The starting design was a 123-residue nanobody set against a mostly helical patch of the chloroplast NifU-like protein 2 from Theileria orientalis. All structures and effects on binding described here were computed, not measured.

Target sequence: MELNEKNVEGVFDLIRPQLSSDGGGINLCKIVDNEIFVKFTGSCIGCPYRSTTLKEAIENNLTKFLKSPNGRPICVKVLESDN

Starting nanobody, numbered sequentially along the chain: QVQLQESGGGLVQPGGSLRLSCAASGDIIIIYDMGWYRQAPGHQRELVAVKTLRGFAFYTESVKGRFTISRDNARKMVYLQMNSLKPEDTAVYYCNAWARVRVGPGERIGQYWGQGTQVTVSS

Here is the predicted structure of the unmutated complex.
Amino acid sequence: MELNEKNVEGVFDLIRPQLSSDGGGINLCKIVDNEIFVKFTGSCIGCPYRSTTLKEAIENNLTKFLKSPNGRPICVKVLESDN
Amino acid sequence: QVQLQESGGGLVQPGGSLRLSCAASGDIIIIYDMGWYRQAPGHQRELVAVKTLRGFAFYTESVKGRFTISRDNARKMVYLQMNSLKPEDTAVYYCNAWARVRVGPGERIGQYWGQGTQVTVSS
């Protein structure tokens, strides 16, 4: 599948029930080539070890179903909250 | 409190077709993801196809173009149309769902499994 906003949201929908069961969530912010910019919501905010594990799980699902546009591995970038 | 019941398995020749059905019942508020996994003897259970509430469909590579997943949200049903069946498709097929369910006075989101239906593709 092509790496675009629609297909990334589809992969996120696949993951969202598990995130919601823990009180968390994920928002897509933007896509730049192979880089997917996201923000975590709810219980996923401010948890560094969980954020790293979650980032990797999201990358694995994206890579399983979507094709990188430039041959580089799909990479998730987690945007921080303001402070 | 939640049950997933598969049907439609059986024995077919290579190149044949089968349609699997799964009905969800119980104290279900909403089903998010609904789909199919399979397990052959000596192998790990693997994803076959899943359809999200918003209608996105995902397939494992080996079944793309041959299998089609569909959903009836009102009836809490998921279907798997399996065409051009191969001996490698022989497995127990399990229905799977992520759902928000009523638990006493509250709610939970959980993952649920059916008991499985046998599909055998043999010449």
């Amino acid at each position: 599948m092509e790496l675009n906003e629609k297909n990334v949201e589809g992969v996120f929908d696949l993951i969202r029930p598990q995130l919601s069961s823990d009180g968390g969530g994920i928002n897509l912010c933007k896509i730049v080539d192979n880089e997917i910019f996201v923000k975590f919501t709810g219980s996923c905010i401010g948890c560094p070890y969980r954020s790293t594990t979650l980032k990797e799980a999201i990358e694995n699902n994206l890579t399983k179903f979507l094709k990188s546009p430039n041959g580089r591995p799909i990479c998730v970038k987690v945007l921080e909250s303001d402070n | 409190q939640v049950q997933l019941q598969e049907s439609g398995g059986g024995l077919v020749q290579p190149g044949g077709s089968l349609r699997l059905s799964c009905a969800a019942s119980g104290d279900i508020i909403i089903i998010y993801d609904m789909g199919w996994y399979r397990q052959a003897p000596g192998h790990q259970r693997e994803l076959v196809a899943v359809k999200t509430l918003r209608g996105f469909a995902f397939y494992t590579e080996s079944v793309k173009g041959r299998f089609t997943i569909s959903r009836d949200n009102a009836r809490k049903m998921v279907y798997l149309q399996m065409n051009s069946l191969k001996p490698e498709d022989t497995a127990v097929y399990y229905c799977n769902a992520w759902a928000r369910v009523r638990v006493g006075p509250g709610e939970r989101i959980g993952q649920y499994w059916g008991q499985g239906t046998q599909v055998t593709v043999s010449s």

In CDR2, Val50, Thr52, Phe56 and Phe58 covered a stretch of the target around Gly10 and Leu14, while Arg54 formed salt bridges with the target's Glu9 and Asp13. CDR1 reached the target's Leu14 through Asp33 and its Pro17 through Tyr32. Trp98 and Ile109 of CDR3 lay along the target from Pro17 to Ser21, and framework Leu47 rested on its Phe65.

The first variant changed binder phenylalanine 56 to methionine, replacing a ring that lay against the target's Lys6 and Gly10. This left the predicted hold tighter, and the variant became the best design so far. Met56 touched only Gly10, while binder Thr52 lost the target's Asp13 and Arg54 lost its bridge to Glu9. These losses did not explain the gain.

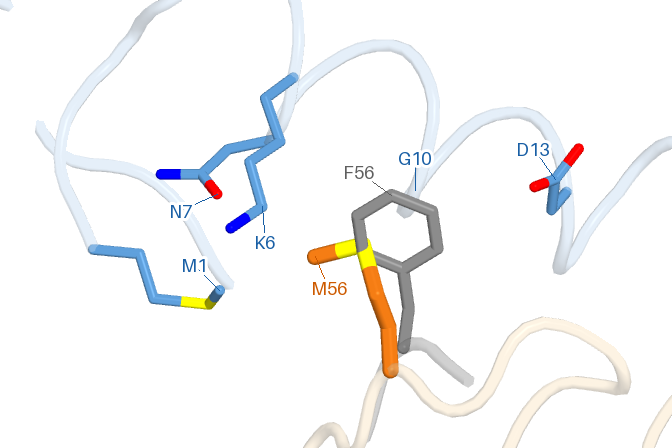
Phenylalanine 56 to methionine, with the old side chain in gray, the new one in orange, and target residues including Lys6 and Gly10 in blue. In every panel, a dashed line is a polar contact in that particular model; the text goes by what most predictions agree on, which may be fewer bonds.

Binder Trp98, which rested on the target's Pro17 and Gln18, was next changed to arginine. The predicted complex was far weaker, and tryptophan stayed. No reliable binding arrangement emerged. A broad aromatic face stacks well on proline, and a flexible, charged chain was probably a poor substitute.

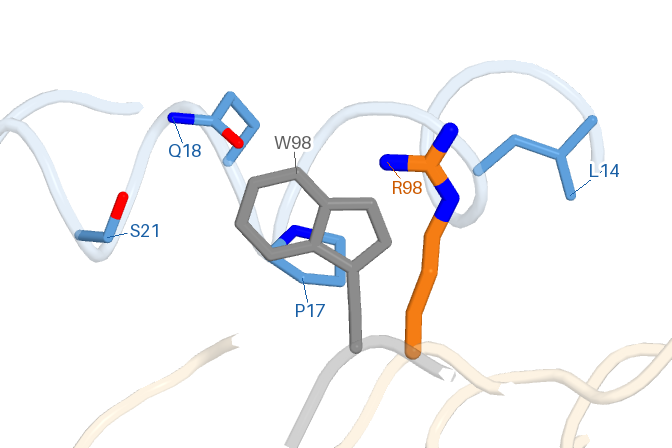
Tryptophan 98 to arginine, near the target's Pro17 and Gln18.

One variant combined valine 50 to methionine with tyrosine 59 to glutamate. Val50 had touched the target's Leu14, and Tyr59 only grazed its Phe65. The pair seemed to do little to predicted binding and was not kept. Both new residues played much the same parts as the old. Binder Thr52 regained the target's Asp13 and Met56 reached its Lys6 and Asn7, without evident benefit.

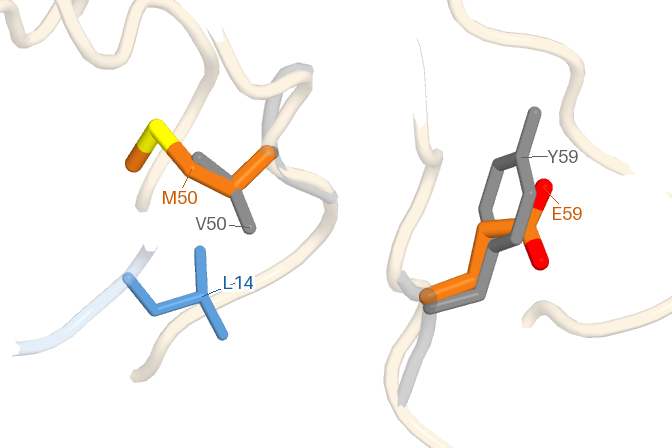
Valine 50 to methionine and tyrosine 59 to glutamate, with the target's Leu14.

Aspartate 33 to asparagine was then paired with methionine 56 back to phenylalanine. The outgoing residues touched the target's Leu14 and Gly10, respectively. The modelled hold was tighter than in the best design so far, and both changes were carried forward.

Asn33 formed a hydrogen bond to the backbone of the target's Leu14, and the starting contacts of Phe56, Thr52 and Arg54 that had been lost returned. This design differed from the start only at position 33, so asparagine accounted for its advantage over the start. The likely reason is that an amide can donate a hydrogen bond to a backbone carbonyl, whereas a charged aspartate cannot.

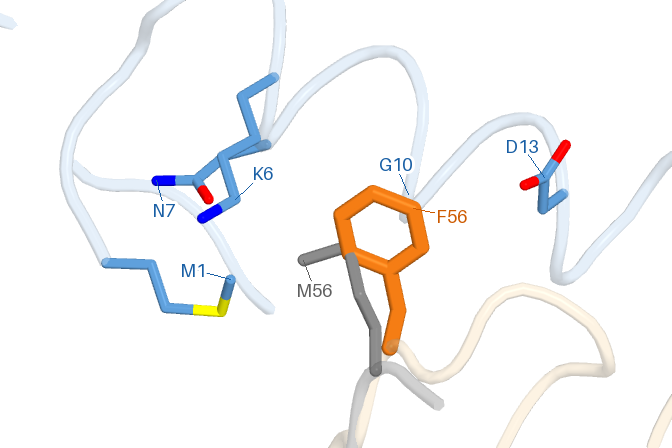
Methionine 56 to phenylalanine, near the target's Lys6 and Gly10.

Tryptophan 98 to tyrosine put a smaller ring where the binder met the target's Pro17 and Gln18. The computed complex was weaker, so the change was dropped. Tyr98 kept both contacts and added a hydrogen bond to Gln18, and binder Thr52 gained one to the target's Asp13. Tryptophan's larger surface apparently mattered more than these exposed polar bonds.

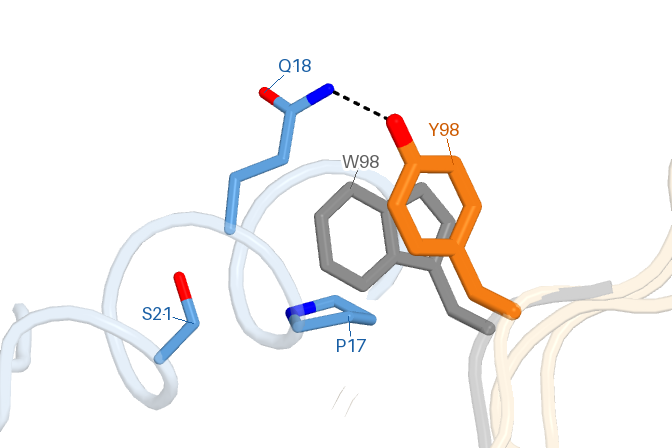
Tryptophan 98 to tyrosine, beside the target's Pro17, Gln18 and Ser21.

Phenylalanine 58 to glycine removed a binder side chain that spanned the target's Met1, Gly10, Val11, Leu14 and Phe65. The change seemed to help predicted binding, giving a new best design so far. Gly58 scarcely reached Phe65, but binder Phe56 left the target's Lys6 and now covered all five residues that Phe58 had touched. Arg54 lost its bridge to the target's Glu9. The two rings may have been competing for one hydrophobic patch, which Phe56 could fill better once it had room.

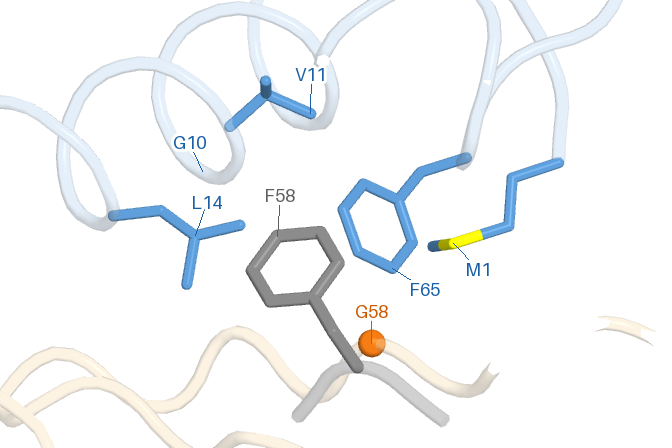
Phenylalanine 58 to glycine, with the target's Met1, Gly10, Val11, Leu14 and Phe65.

Asparagine 33 to aspartate came together with arginine 54 to tryptophan. Asn33 had bonded to the target's Leu14 backbone, and Arg54 had paired with its Asp13 while lying near its like-charged Arg16. The predicted hold became far looser, and neither change was kept. Asp33 and Trp54 merely rested against Leu14 and Asp13. Losing both the hydrogen bond and the salt bridge probably caused the drop, though their shares could not be separated.

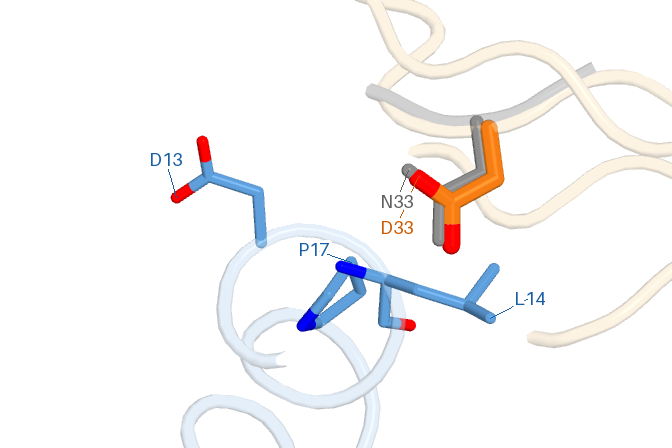
Asparagine 33 to aspartate, near the target's Asp13, Leu14 and Pro17.

Another variant joined phenylalanine 56 to tyrosine with tryptophan 98 to phenylalanine, altering the rings on the target's Val11 patch and on its Pro17 and Gln18. The modelled complex was much weaker, and the pair was rejected. The binder could not be placed with confidence. A hydroxyl in a nonpolar patch, a smaller ring over proline, or both could have been responsible.

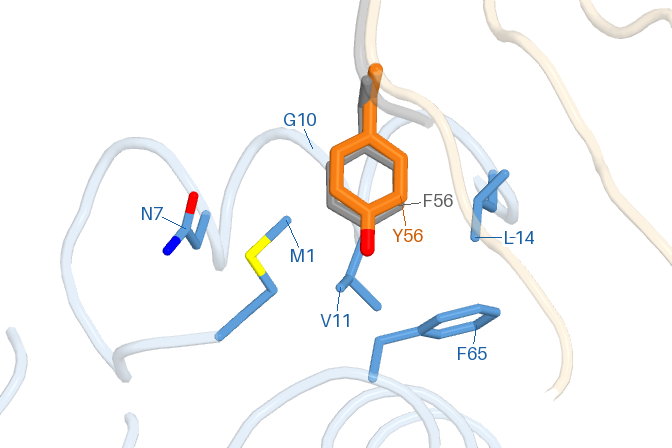
Phenylalanine 56 to tyrosine, with target residues including Gly10, Val11 and Phe65.

Binder Thr52, which sat against the target's Asp13 and Leu14, was changed to glutamate. This seemed to hurt predicted binding badly, and threonine was retained. Glu52 touched the same residues but brought a negative charge close to Asp13, making repulsion the likely cause.

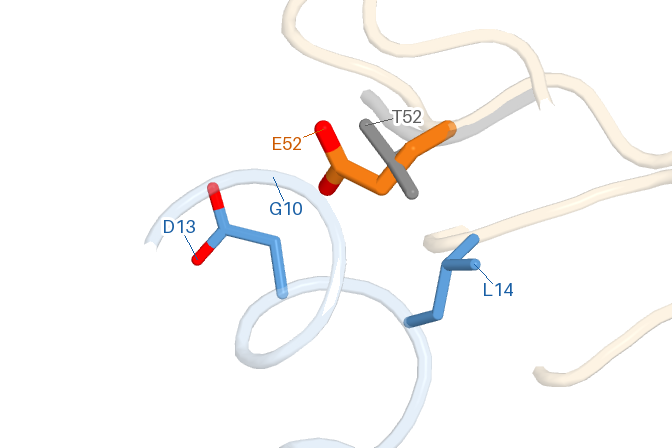
Threonine 52 to glutamate, beside the target's Asp13 and Leu14.

Phenylalanine 56 to methionine was tried again, now with tyrosine 59 to isoleucine. Phe56 had covered the target's hydrophobic patch, while Tyr59 lay at the edge of its Phe65. The computed hold was far looser, and both changes were discarded. Met56 reached only the target's Met1 and Gly10, and Ile59 stayed peripheral. Although the changes were not separated, the contacts pointed to position 56: methionine had been favorable alongside Phe58, but apparently could not cover the patch without it.

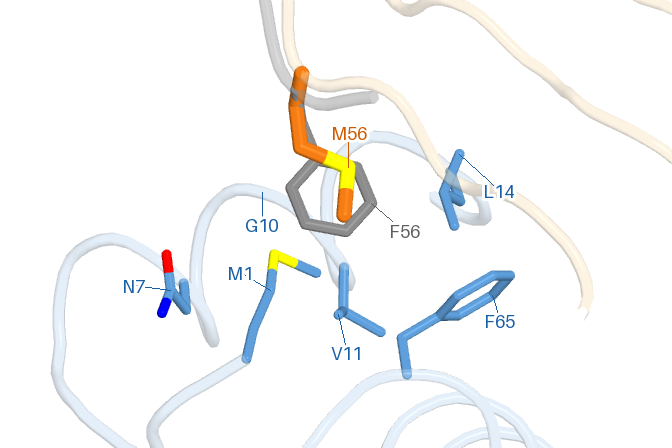
Phenylalanine 56 to methionine, with target residues including Met1, Gly10 and Val11.

Phenylalanine 56 to threonine replaced the same ring, with its reach from the target's Met1 to its Phe65, by a short polar group. The predicted complex was far weaker, so Phe56 remained. Thr56 touched only Gly10, presumably leaving the surrounding nonpolar surface uncovered.

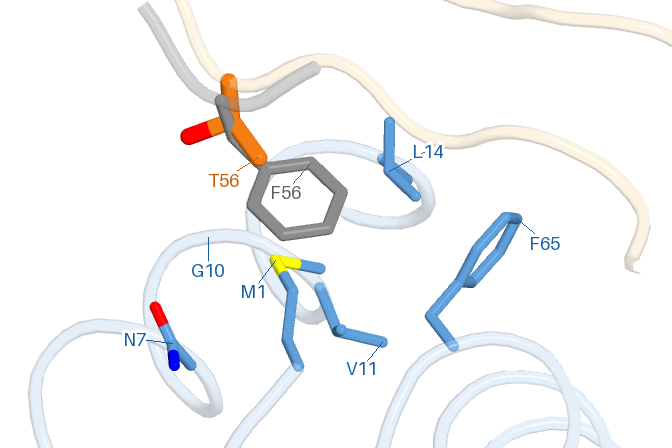
Phenylalanine 56 to threonine, near the target's Gly10, Val11 and Leu14.

Alanine 57 to leucine enlarged a binder residue that only brushed the target's Met1. It seemed to make no real difference to predicted binding and was not adopted. Leu57 made hardly any contact either, so its extra bulk probably lay outside the interface.

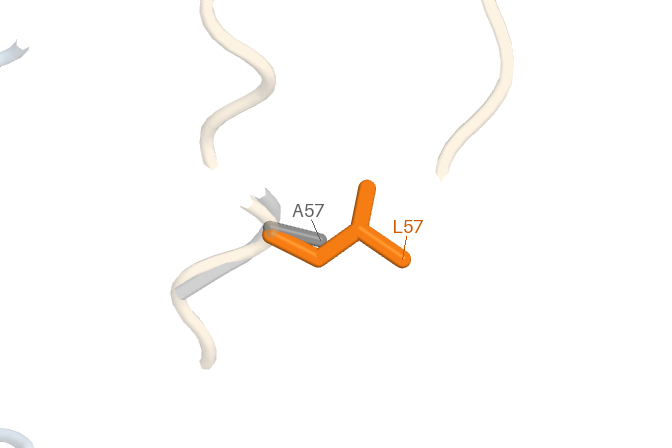
Alanine 57 to leucine, with no target residue close enough to be drawn.

Threonine 52 to valine swapped a hydroxyl for a methyl group where the binder met the target's Asp13 and Leu14. This left the modelled hold looser, and the change was set aside. Val52 kept both contacts. Taken with the glutamate result, this suggested that the spot next to Asp13 suits a polar but uncharged group.

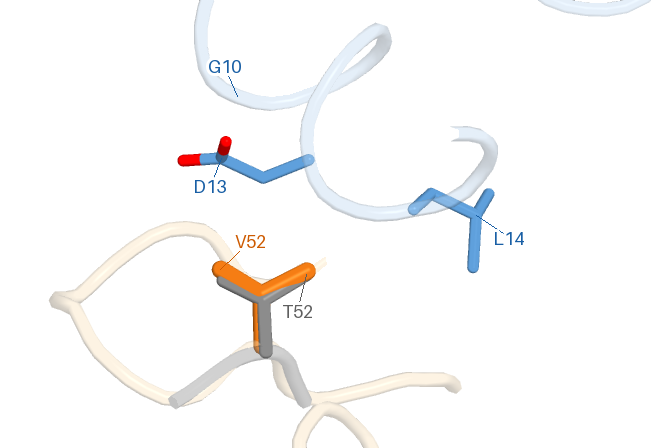
Threonine 52 to valine, with the target's Gly10, Asp13 and Leu14.

Phenylalanine 56 to leucine placed a branched nonpolar chain at the binder position covering the target's hydrophobic patch. The computed complex was much weaker, and the ring was kept. Leu56 touched the target's Met1 and Gly10 but missed Val11, Leu14 and Phe65. Hydrophobicity alone was apparently insufficient without phenylalanine's reach and flat shape.

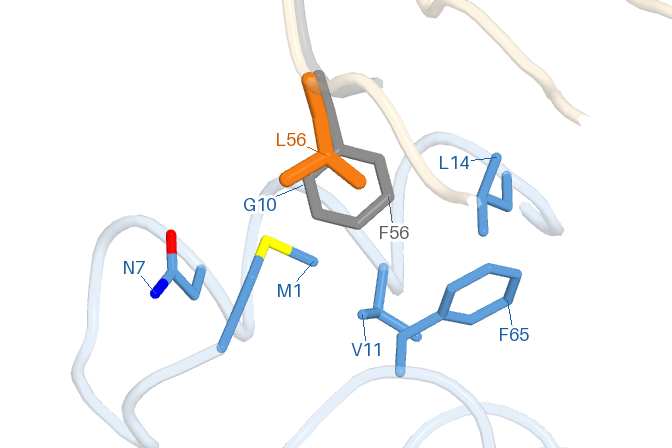
Phenylalanine 56 to leucine, with the target's Met1, Gly10, Val11, Leu14 and Phe65.

Tyrosine 32 to arginine was combined with phenylalanine 56 to asparagine, replacing binder rings on the target's Pro17 and on its hydrophobic patch. The pair seemed to hurt predicted binding severely and was dropped. No dependable model of the complex was obtained. The other results at position 56 suggested that asparagine could have been enough to cause this, so the effect of Arg32 remained unknown.

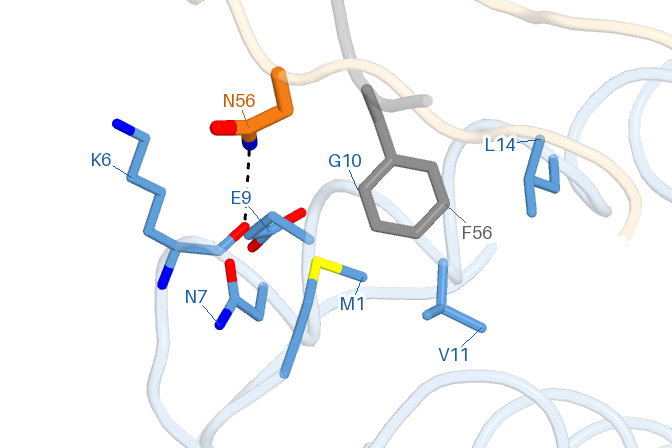
Phenylalanine 56 to asparagine, near target residues including Gly10, Val11 and Leu14.

Tyrosine 59 to histidine altered a binder residue that just skimmed the target's Phe65. The predicted hold stayed about as it was, and tyrosine was retained. His59 was equally marginal, consistent with a position that contributed little to the interface.

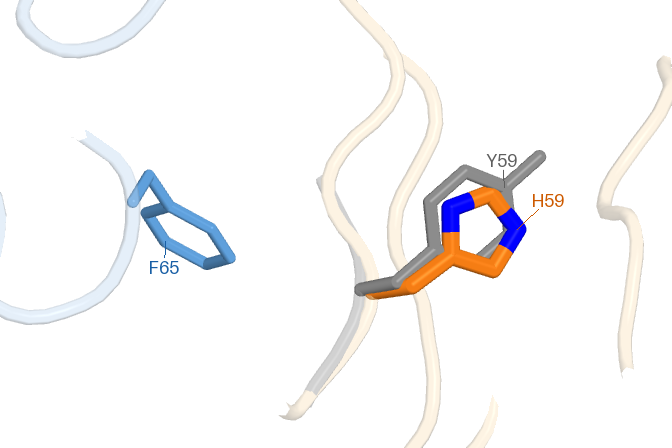
Tyrosine 59 to histidine, with the target's Phe65.

The best design overall carried two changes from the start, aspartate 33 to asparagine and phenylalanine 58 to glycine. It was predicted to bind far better than the starting nanobody, and its interface was modelled with confidence.

Final sequence: QVQLQESGGGLVQPGGSLRLSCAASGDIIIIYNMGWYRQAPGHQRELVAVKTLRGFAGYTESVKGRFTISRDNARKMVYLQMNSLKPEDTAVYYCNAWARVRVGPGERIGQYWGQGTQVTVSS

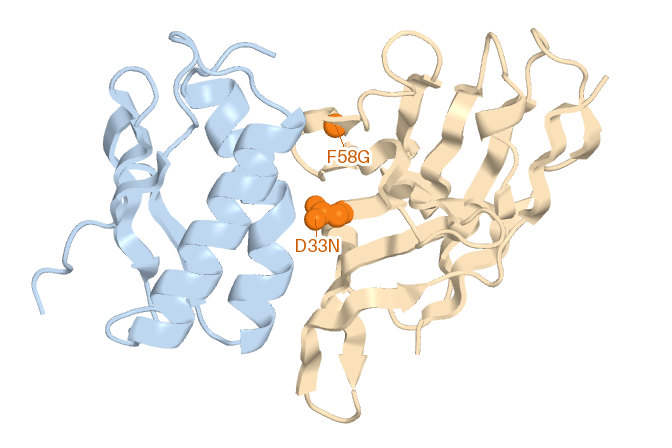
The whole final complex, with the target in pale blue, the binder in pale orange, and the changed positions 33 and 58 as orange spheres.

For this target, the predictions favored one phenylalanine, at binder position 56, spread over the target's Met1, Gly10, Val11, Leu14 and Phe65, with glycine at 58 leaving it room. They also favored tryptophan at 98 over the target's Pro17 and Gln18, and asparagine at 33 to bond with its Leu14 backbone. Beside the target's Asp13, small, polar, neutral Thr52 was preferred, and Arg54 supplied a salt bridge, although it was never tested alone. Binder Tyr32, Leu47, Val50 and Ile109 completed the contact surface, while the changes tried at 57 and 59 offered no gain. The predictions argued against negative charge near the target's Asp13, a smaller or charged side chain at 98, and giving up the ring at 56 once it covered the hydrophobic patch alone.